The nanobody covered a mostly helical patch on the acyl carrier protein of Rhodothalassium salexigens, where exposed methionines formed a greasy centre with polar residues around the rim. Every structure and binding outcome here was predicted, with no affinity measurements behind it.

Target sequence: MTDLTDLLGDILRLPASQISDATTMADTDSWDSLAHMDLMGALEETYEITLSADDMVEMTSVAAIRSVLAQHGVAGS

Starting nanobody: EVQLVESGGGLVQAGESLRLSCAASGSLSSSYLTGWYRQPPGKQREGVAAILGDDKTGYAESVKGRFAISKANAKNTVYLQMNSLRPEDTAVYYCKVLNDEGSYWGQGTQVTVSS

Predicted complex (target, then binder):
Amino acid sequence: MTDLTDLLGDILRLPASQISDATTMADTDSWDSLAHMDLMGALEETYEITLSADDMVEMTSVAAIRSVLAQHGVAGS
Amino acid sequence: EVQLVESGGGLVQAGESLRLSCAASGSLSSSYLTGWYRQPPGKQREGVAAILGDDKTGYAESVKGRFAISKANAKNTVYLQMNSLRPEDTAVYYCKVLNDEGSYWGQGTQVTVSS
Repeated sequence: MTDLTDLLGDILRLPASQISDATTMADTDSWDSLAHMDLMGALEETYEITLSADDMVEMTSVAAIRSVLAQHGVAGS
Repeated sequence: EVQLVESGGGLVQAGESLRLSCAASGSLSSSYLTGWYRQPPGKQREGVAAILGDDKTGYAESVKGRFAISKANAKNTVYLQMNSLRPEDTAVYYCKVLNDEGSYWGQGTQVTVSS
């Protein structure tokens, strides 16, 4: 199973070392709406979940992504 | 459930423009994530452009400056304006929507750009 930071690095085209829980869509040029669409699809496929429209709007930071995944029962302790 | 129908494809010469439309049956929310993907001949489907809500966009590097995505919520329609087309833009173009129920794809529209 791909680690969340590795998945983000692939989609955002950034080294995993540059990605932290404080990383946000607003502060990351490569995290545009196309990358966001790819990310939402990749998360749904990887964790076998369905994200709501509210989830997709909320998931604009790595911390928020971890929080929403936890709400869907995805391990990220 | 949303059904998506793409239109506006065709055969054009390099340097010309096309405007693709994706009409949705049923209602679209302004907070839905919508976009365009394409599948070139013999290759995997790749992302082209997406719009989040009404105004946040993103584009593949290969199309930045040439393609523009827009959305007309009153018409439940998403558009892709494709300018300065190149032979490598030849593909089947698919509309995709992500909403509360999952992801939906249109049937695709062929765009062919000859040199």

Numbering is sequential along each chain, not by an antibody scheme, and all mutations were in the binder. At the start, binder L33, Y37, A50, K96 and L98 surrounded target M37, while binder Y32 lay against target A53. Binder Y37, K56, Y59 and D100 hydrogen-bonded to target D38, S33, D32 and A53, respectively. Each round was compared with the parent sequence, meaning the best design up to that point.

## Round 1

T34→I/K96→V was predicted to bind worse, so the parent sequence stayed. Binder position 34 still only grazed target M37, and the valine rested against it as the lysine had. Contacts even appeared elsewhere, including binder L33 with target M40, so the contacts did not explain the drop.

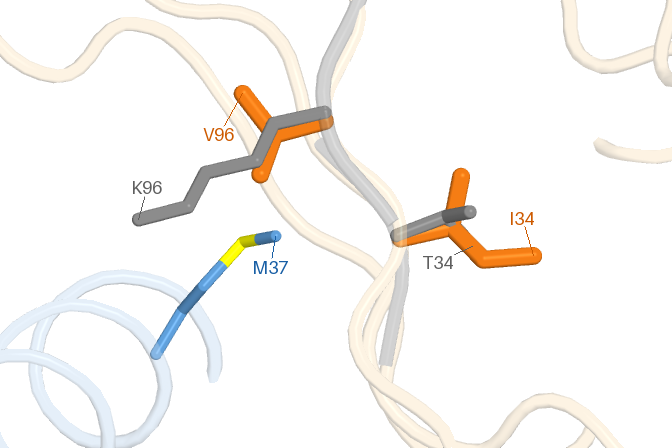
K96→V/T34→I beside target M37, with old side chains gray, new ones orange and target residues blue. In every panel, a dashed line is a polar contact in that particular model; the description keeps to bonds found in a majority of the models.

## Round 2

S31→L/A50→V/G58→L had a strongly negative predicted effect and was discarded. Binder A50 had nestled against target S33, L34 and M37, with binder G58 close by. No reliable complex emerged; larger side chains may have crowded this close approach.

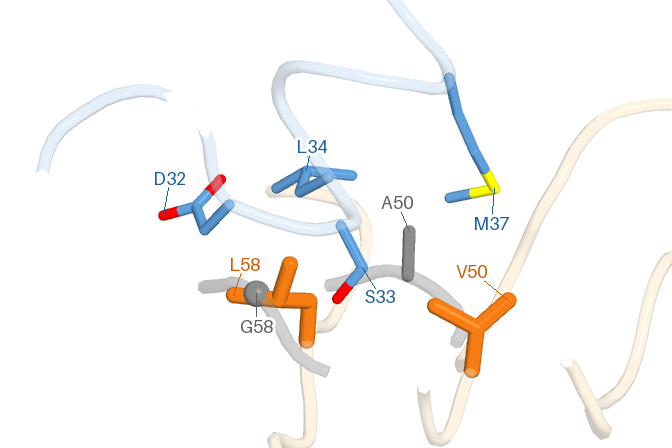
G58→L/A50→V with target D32, S33, L34 and M37.

## Round 3

With G35→A/D100→E the modelled interaction got weaker, and neither was kept. Binder G35 had skimmed target M37, and binder D100 had bonded to the target A53 backbone. An extra carbon could have disturbed either fit, but the variant's placement was too uncertain to tell.

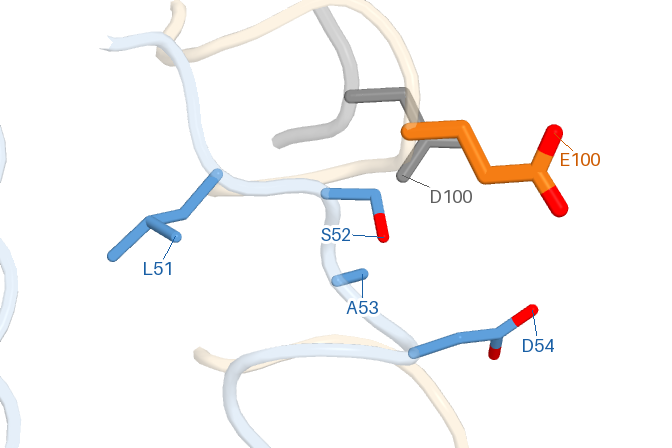
D100→E near target L51, S52, A53 and D54.

## Round 4

Y32→G/N99→T was predicted to bind better and became the parent sequence. Removing the CDR1 ring gave up packing against target A53, and the CDR3 threonine stayed marginal. However, binder L33 gained target M40, and binder L52 gained target H36 and V57. The loops may have settled closer, though neither mutation was tested alone.

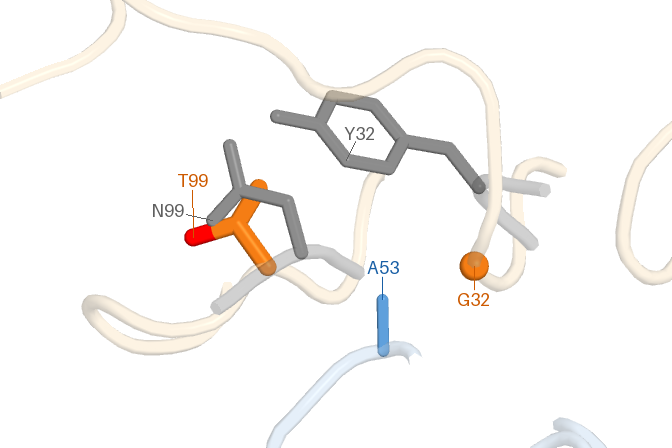
Y32→G/N99→T beside target A53.

## Round 5

The predicted effect of Y59→W/D100→L was negative, and both were dropped. Binder W59 made a backbone hydrogen bond to target D32, but leucine could not reproduce the aspartate's bond to target A53. Binder L33 also lost target M40 and M56.

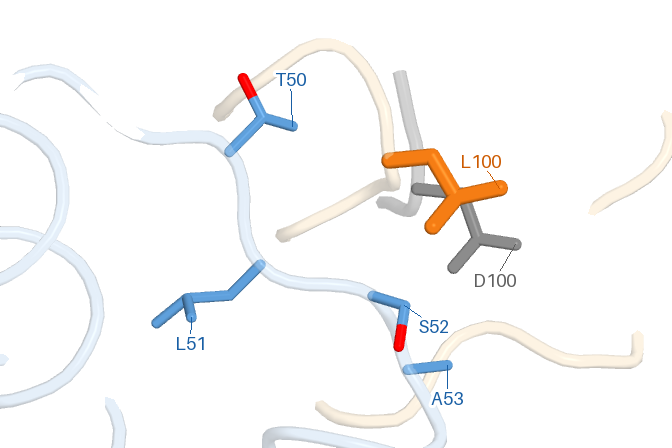
D100→L with target T50, L51, S52 and A53.

## Round 6

L33→I/V97→Q/L98→I weakened the modelled interaction and was not kept. Both isoleucines held target M37 and M56, but binder I33 lost target H36 and M40. Binder Q97 made no lasting contact; placing a polar group at a normally inward-facing position may also have strained the fold.

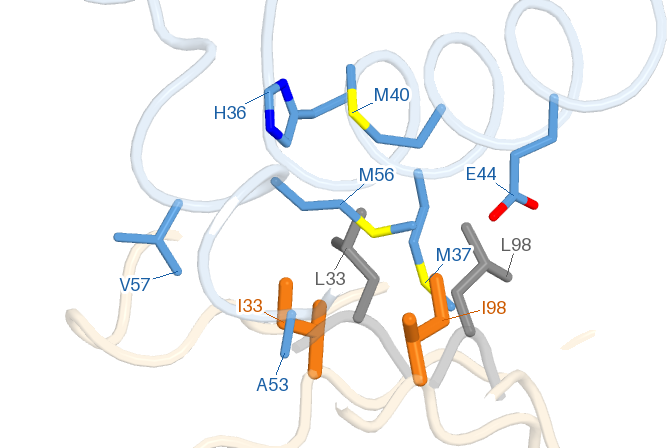
L33→I/L98→I among target residues including H36, M37, M40 and M56.

## Round 7

L33→T/Y59→F was predicted to bind worse, leaving the parent sequence in place. The threonine kept only target M37, and binder L52 lost target M25 and V57. Binder position 59 remained peripheral, so the shorter, more polar CDR1 side chain was the likelier cause.

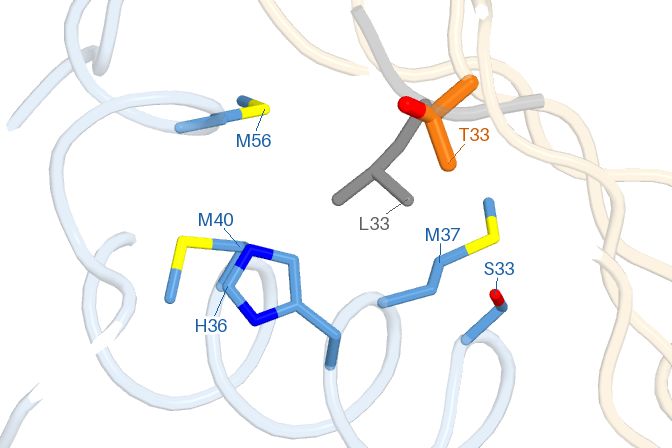
L33→T with target S33, H36, M37, M40 and M56.

## Round 8

After G32→I/A50→I the modelled interaction got much weaker, and the pair was rejected. The binder could not be placed with confidence. As in round 2, a branched residue may not have fitted against target S33, L34 and M37, although renewed bulk at binder position 32 could have contributed.

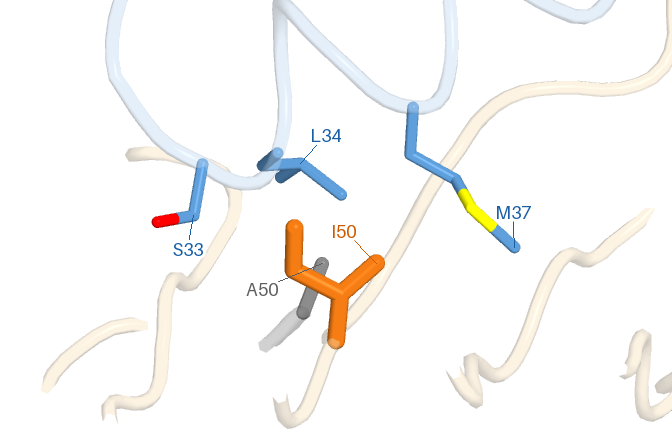
A50→I against target S33, L34 and M37.

## Round 9

G35→F/L98→W was predicted to bind far worse and was set aside. Both original residues had sat by target M37, with binder L98 also reaching target M56. The variant had no dependable binding mode, plausibly because large rings overfilled the interface centre.

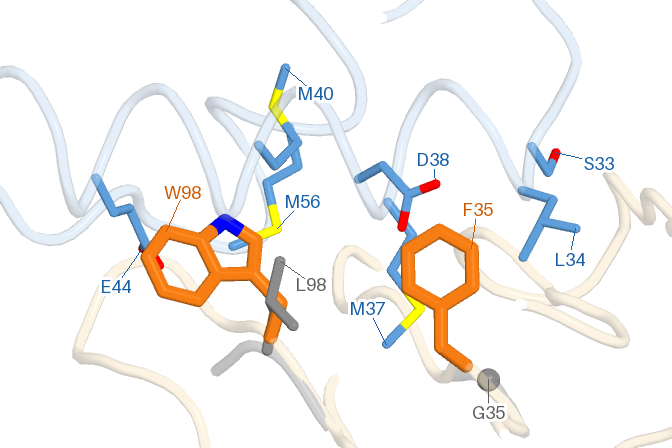
L98→W/G35→F laid onto the earlier design's pose, near target residues including M37, M40 and M56.

## Round 10

T34→I/K96→M had a negative predicted effect and went no further. Contacts with target M37 looked unchanged and offered no explanation. Since round 1 also combined T34→I with loss of binder K96, their effects could not be separated.

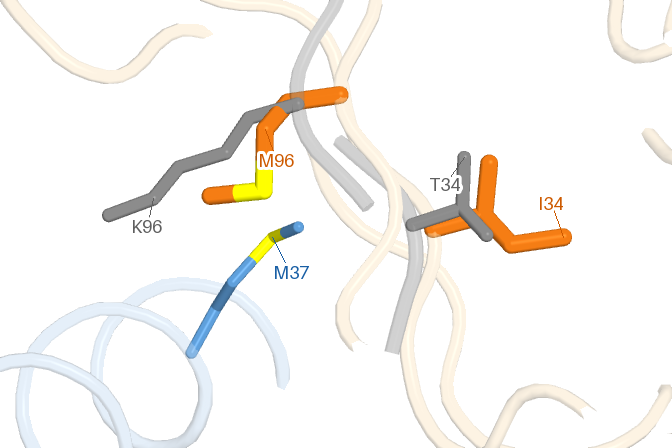
K96→M/T34→I beside target M37.

## Round 11

L33→K/L98→H made the modelled interaction far weaker and was discarded. The lysine retained only target M56, while the histidine lay against target M40, E44 and M56. Both positions, along with binder Y37, lost their packing against target M37, suggesting that polar replacements suited this greasy centre poorly.

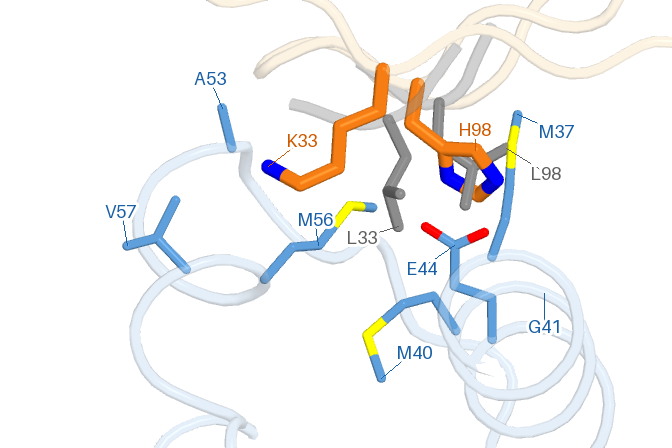
L98→H/L33→K among target residues including M37, M40, E44 and M56.

## Round 12

L33→I/E101→Y left predicted binding about the same, and the parent sequence was retained. The isoleucine kept target H36 and M37 but lost M40 and M56, and the tyrosine found no steady partner. Isoleucine therefore seemed tolerable here, which cautioned against blaming it alone for round 6.

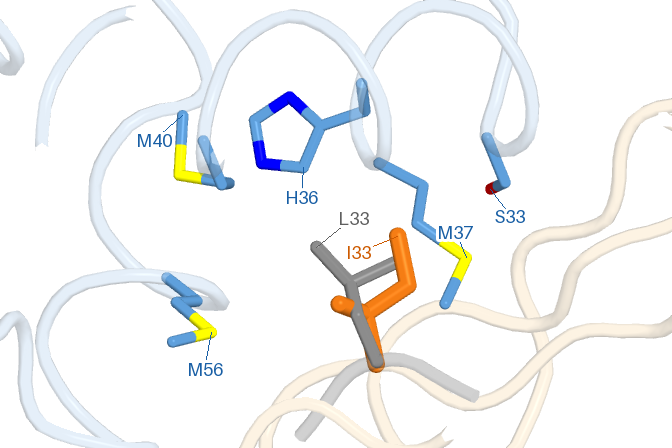
L33→I with target S33, H36, M37, M40 and M56.

## Round 13

S29→M/A50→S/L98→T was predicted to bind worse and was not adopted. Binder M29 stayed off the interface, while binder S50 added hydrogen bonds to target S33 and L34. But binder T98 lost target M37, binder L33 lost target M40, and binder D100 lost its hold on target S52 and A53. The new bonds apparently did not repay those losses.

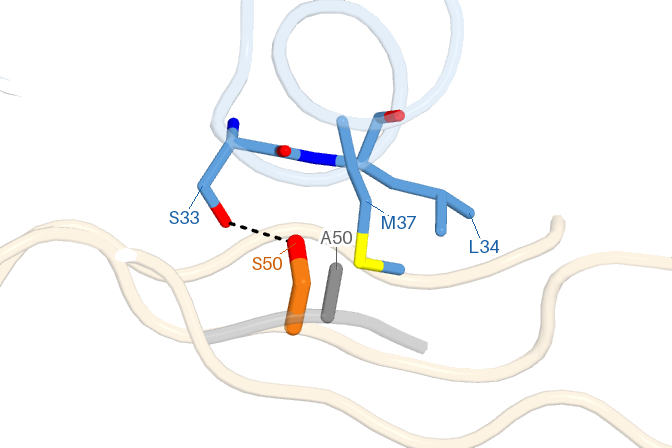
A50→S against target S33, L34 and M37.

## Round 14

For G35→N/S103→D the predicted effect was strongly negative, and neither carried forward. No trustworthy complex resulted. Binder S103 had made no stable contact, and every variant replacing binder G35 had fared worse, hinting at little room beside target M37.

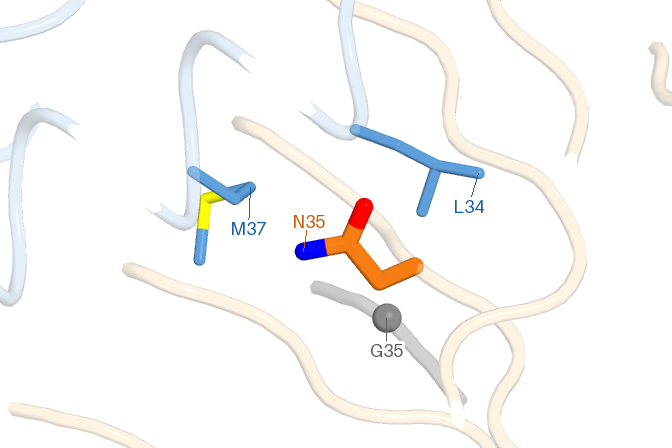
G35→N near target L34 and M37.

## Round 15

The modelled interaction got weaker with T34→Y/D100→W, so both were dropped. Tryptophan still leaned on target S52 but lost the bond to the target A53 backbone. As in round 5, binder L33 let go of target M40 and M56, suggesting that the aspartate helped seat the wider interface.

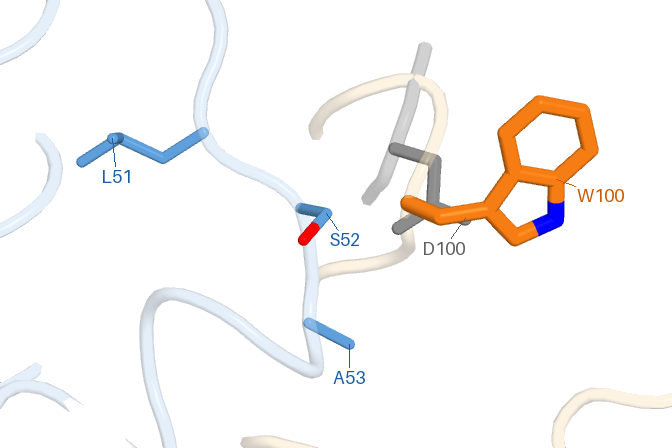
D100→W with target L51, S52 and A53.

## Round 16

S31→I/T34→S/T57→L had a positive predicted effect, and all three entered the parent sequence. The CDR1 positions remained in light contact, while binder L57 in CDR2 gained a backbone hydrogen bond to target S33. Leucine's side chain cannot make that bond, so any contribution probably came through positioning the main chain.

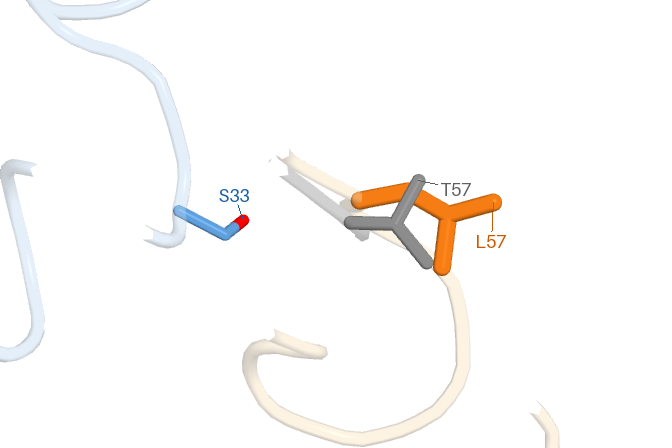
T57→L beside target S33.

## Round 17

With S34→N/G53→S the modelled interaction got stronger, and both were carried forward. Binder N34 and S53 only brushed target M37 and V57, respectively, like their predecessors, and binder L52 lost target M25. These contacts did not account for the gain.

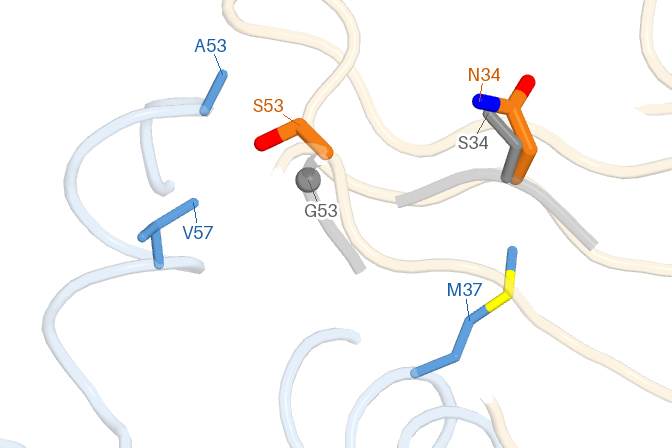
G53→S/S34→N with target M37, A53 and V57.

## Round 18

I31→F/L57→P/Y59→R was predicted to bind much worse and was rejected. Binder F31 stayed marginal, but CDR2 lost the backbone bonds from position 57 to target S33 and from position 59 to target D32. Proline lacks an amide hydrogen and restricts the backbone, making it a plausible cause.

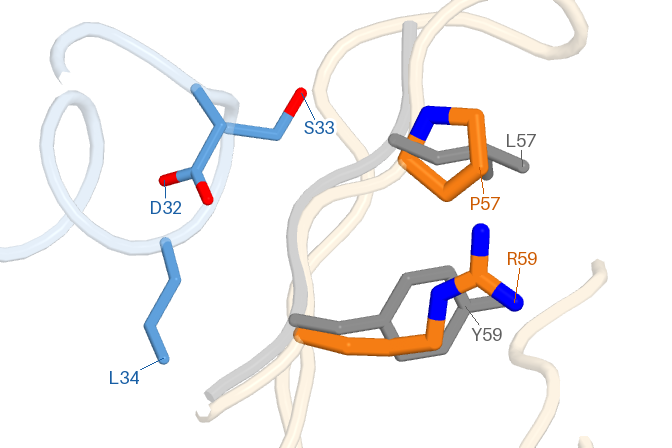
L57→P/Y59→R along target D32, S33 and L34.

## Round 19

The predicted effect of N34→F/Y59→L was roughly neutral, so the parent sequence stood. Binder F34 merely skimmed target M37, and binder L59 preserved the bond to target D32, consistent with a main-chain contact that did not require tyrosine.

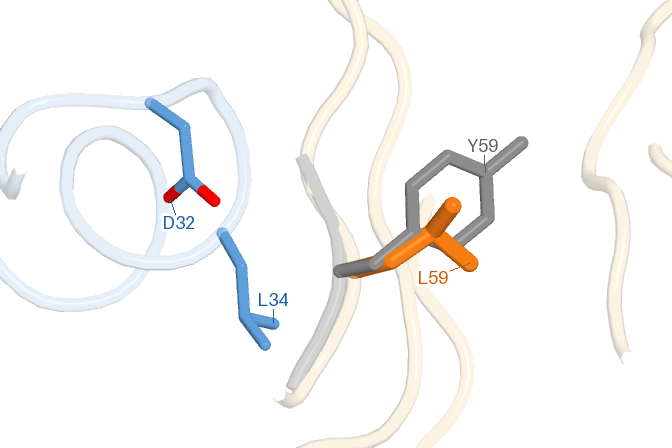
Y59→L near target D32 and L34.

## The resulting design

The best design came from round 17 and was predicted to bind far better than the start, with a confidently modelled interface. It carried S31→I/Y32→G/T34→N/G53→S/T57→L/N99→T.

Final nanobody: EVQLVESGGGLVQAGESLRLSCAASGSLSSIGLNGWYRQPPGKQREGVAAILSDDKLGYAESVKGRFAISKANAKNTVYLQMNSLRPEDTAVYYCKVLTDEGSYWGQGTQVTVSS

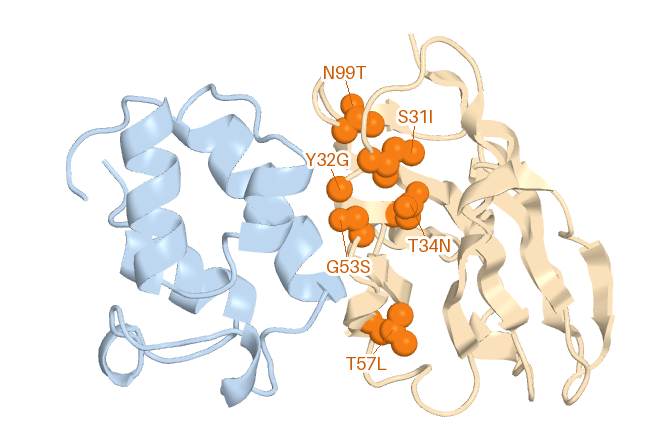
The final complex, target pale blue and binder pale orange, with side chains that differ from the start as orange spheres.

The predictions favored a hydrophobic centre of moderate size: binder L33 and L98 over target M37 and M56, with binder L52 against target H36, M56 and V57. Binder Y37 and K96 flanked target M37, the tyrosine also bonding to target D38. At the rim, they favored aspartate at binder position 100 for the target A53 backbone, and a CDR2 main chain free to bond with target D32 and S33.

Small residues appeared to suit binder positions 32, 35 and 50, while position 34 tolerated varied sizes. The gains came from mutations around the centre that left its main side chains intact. Because mutations always came in groups, these preferences remain inferences, but the predictions argued against bulk at binder 35 or 50, polar residues at 33 or 98, replacing K96 or D100, and proline at 57.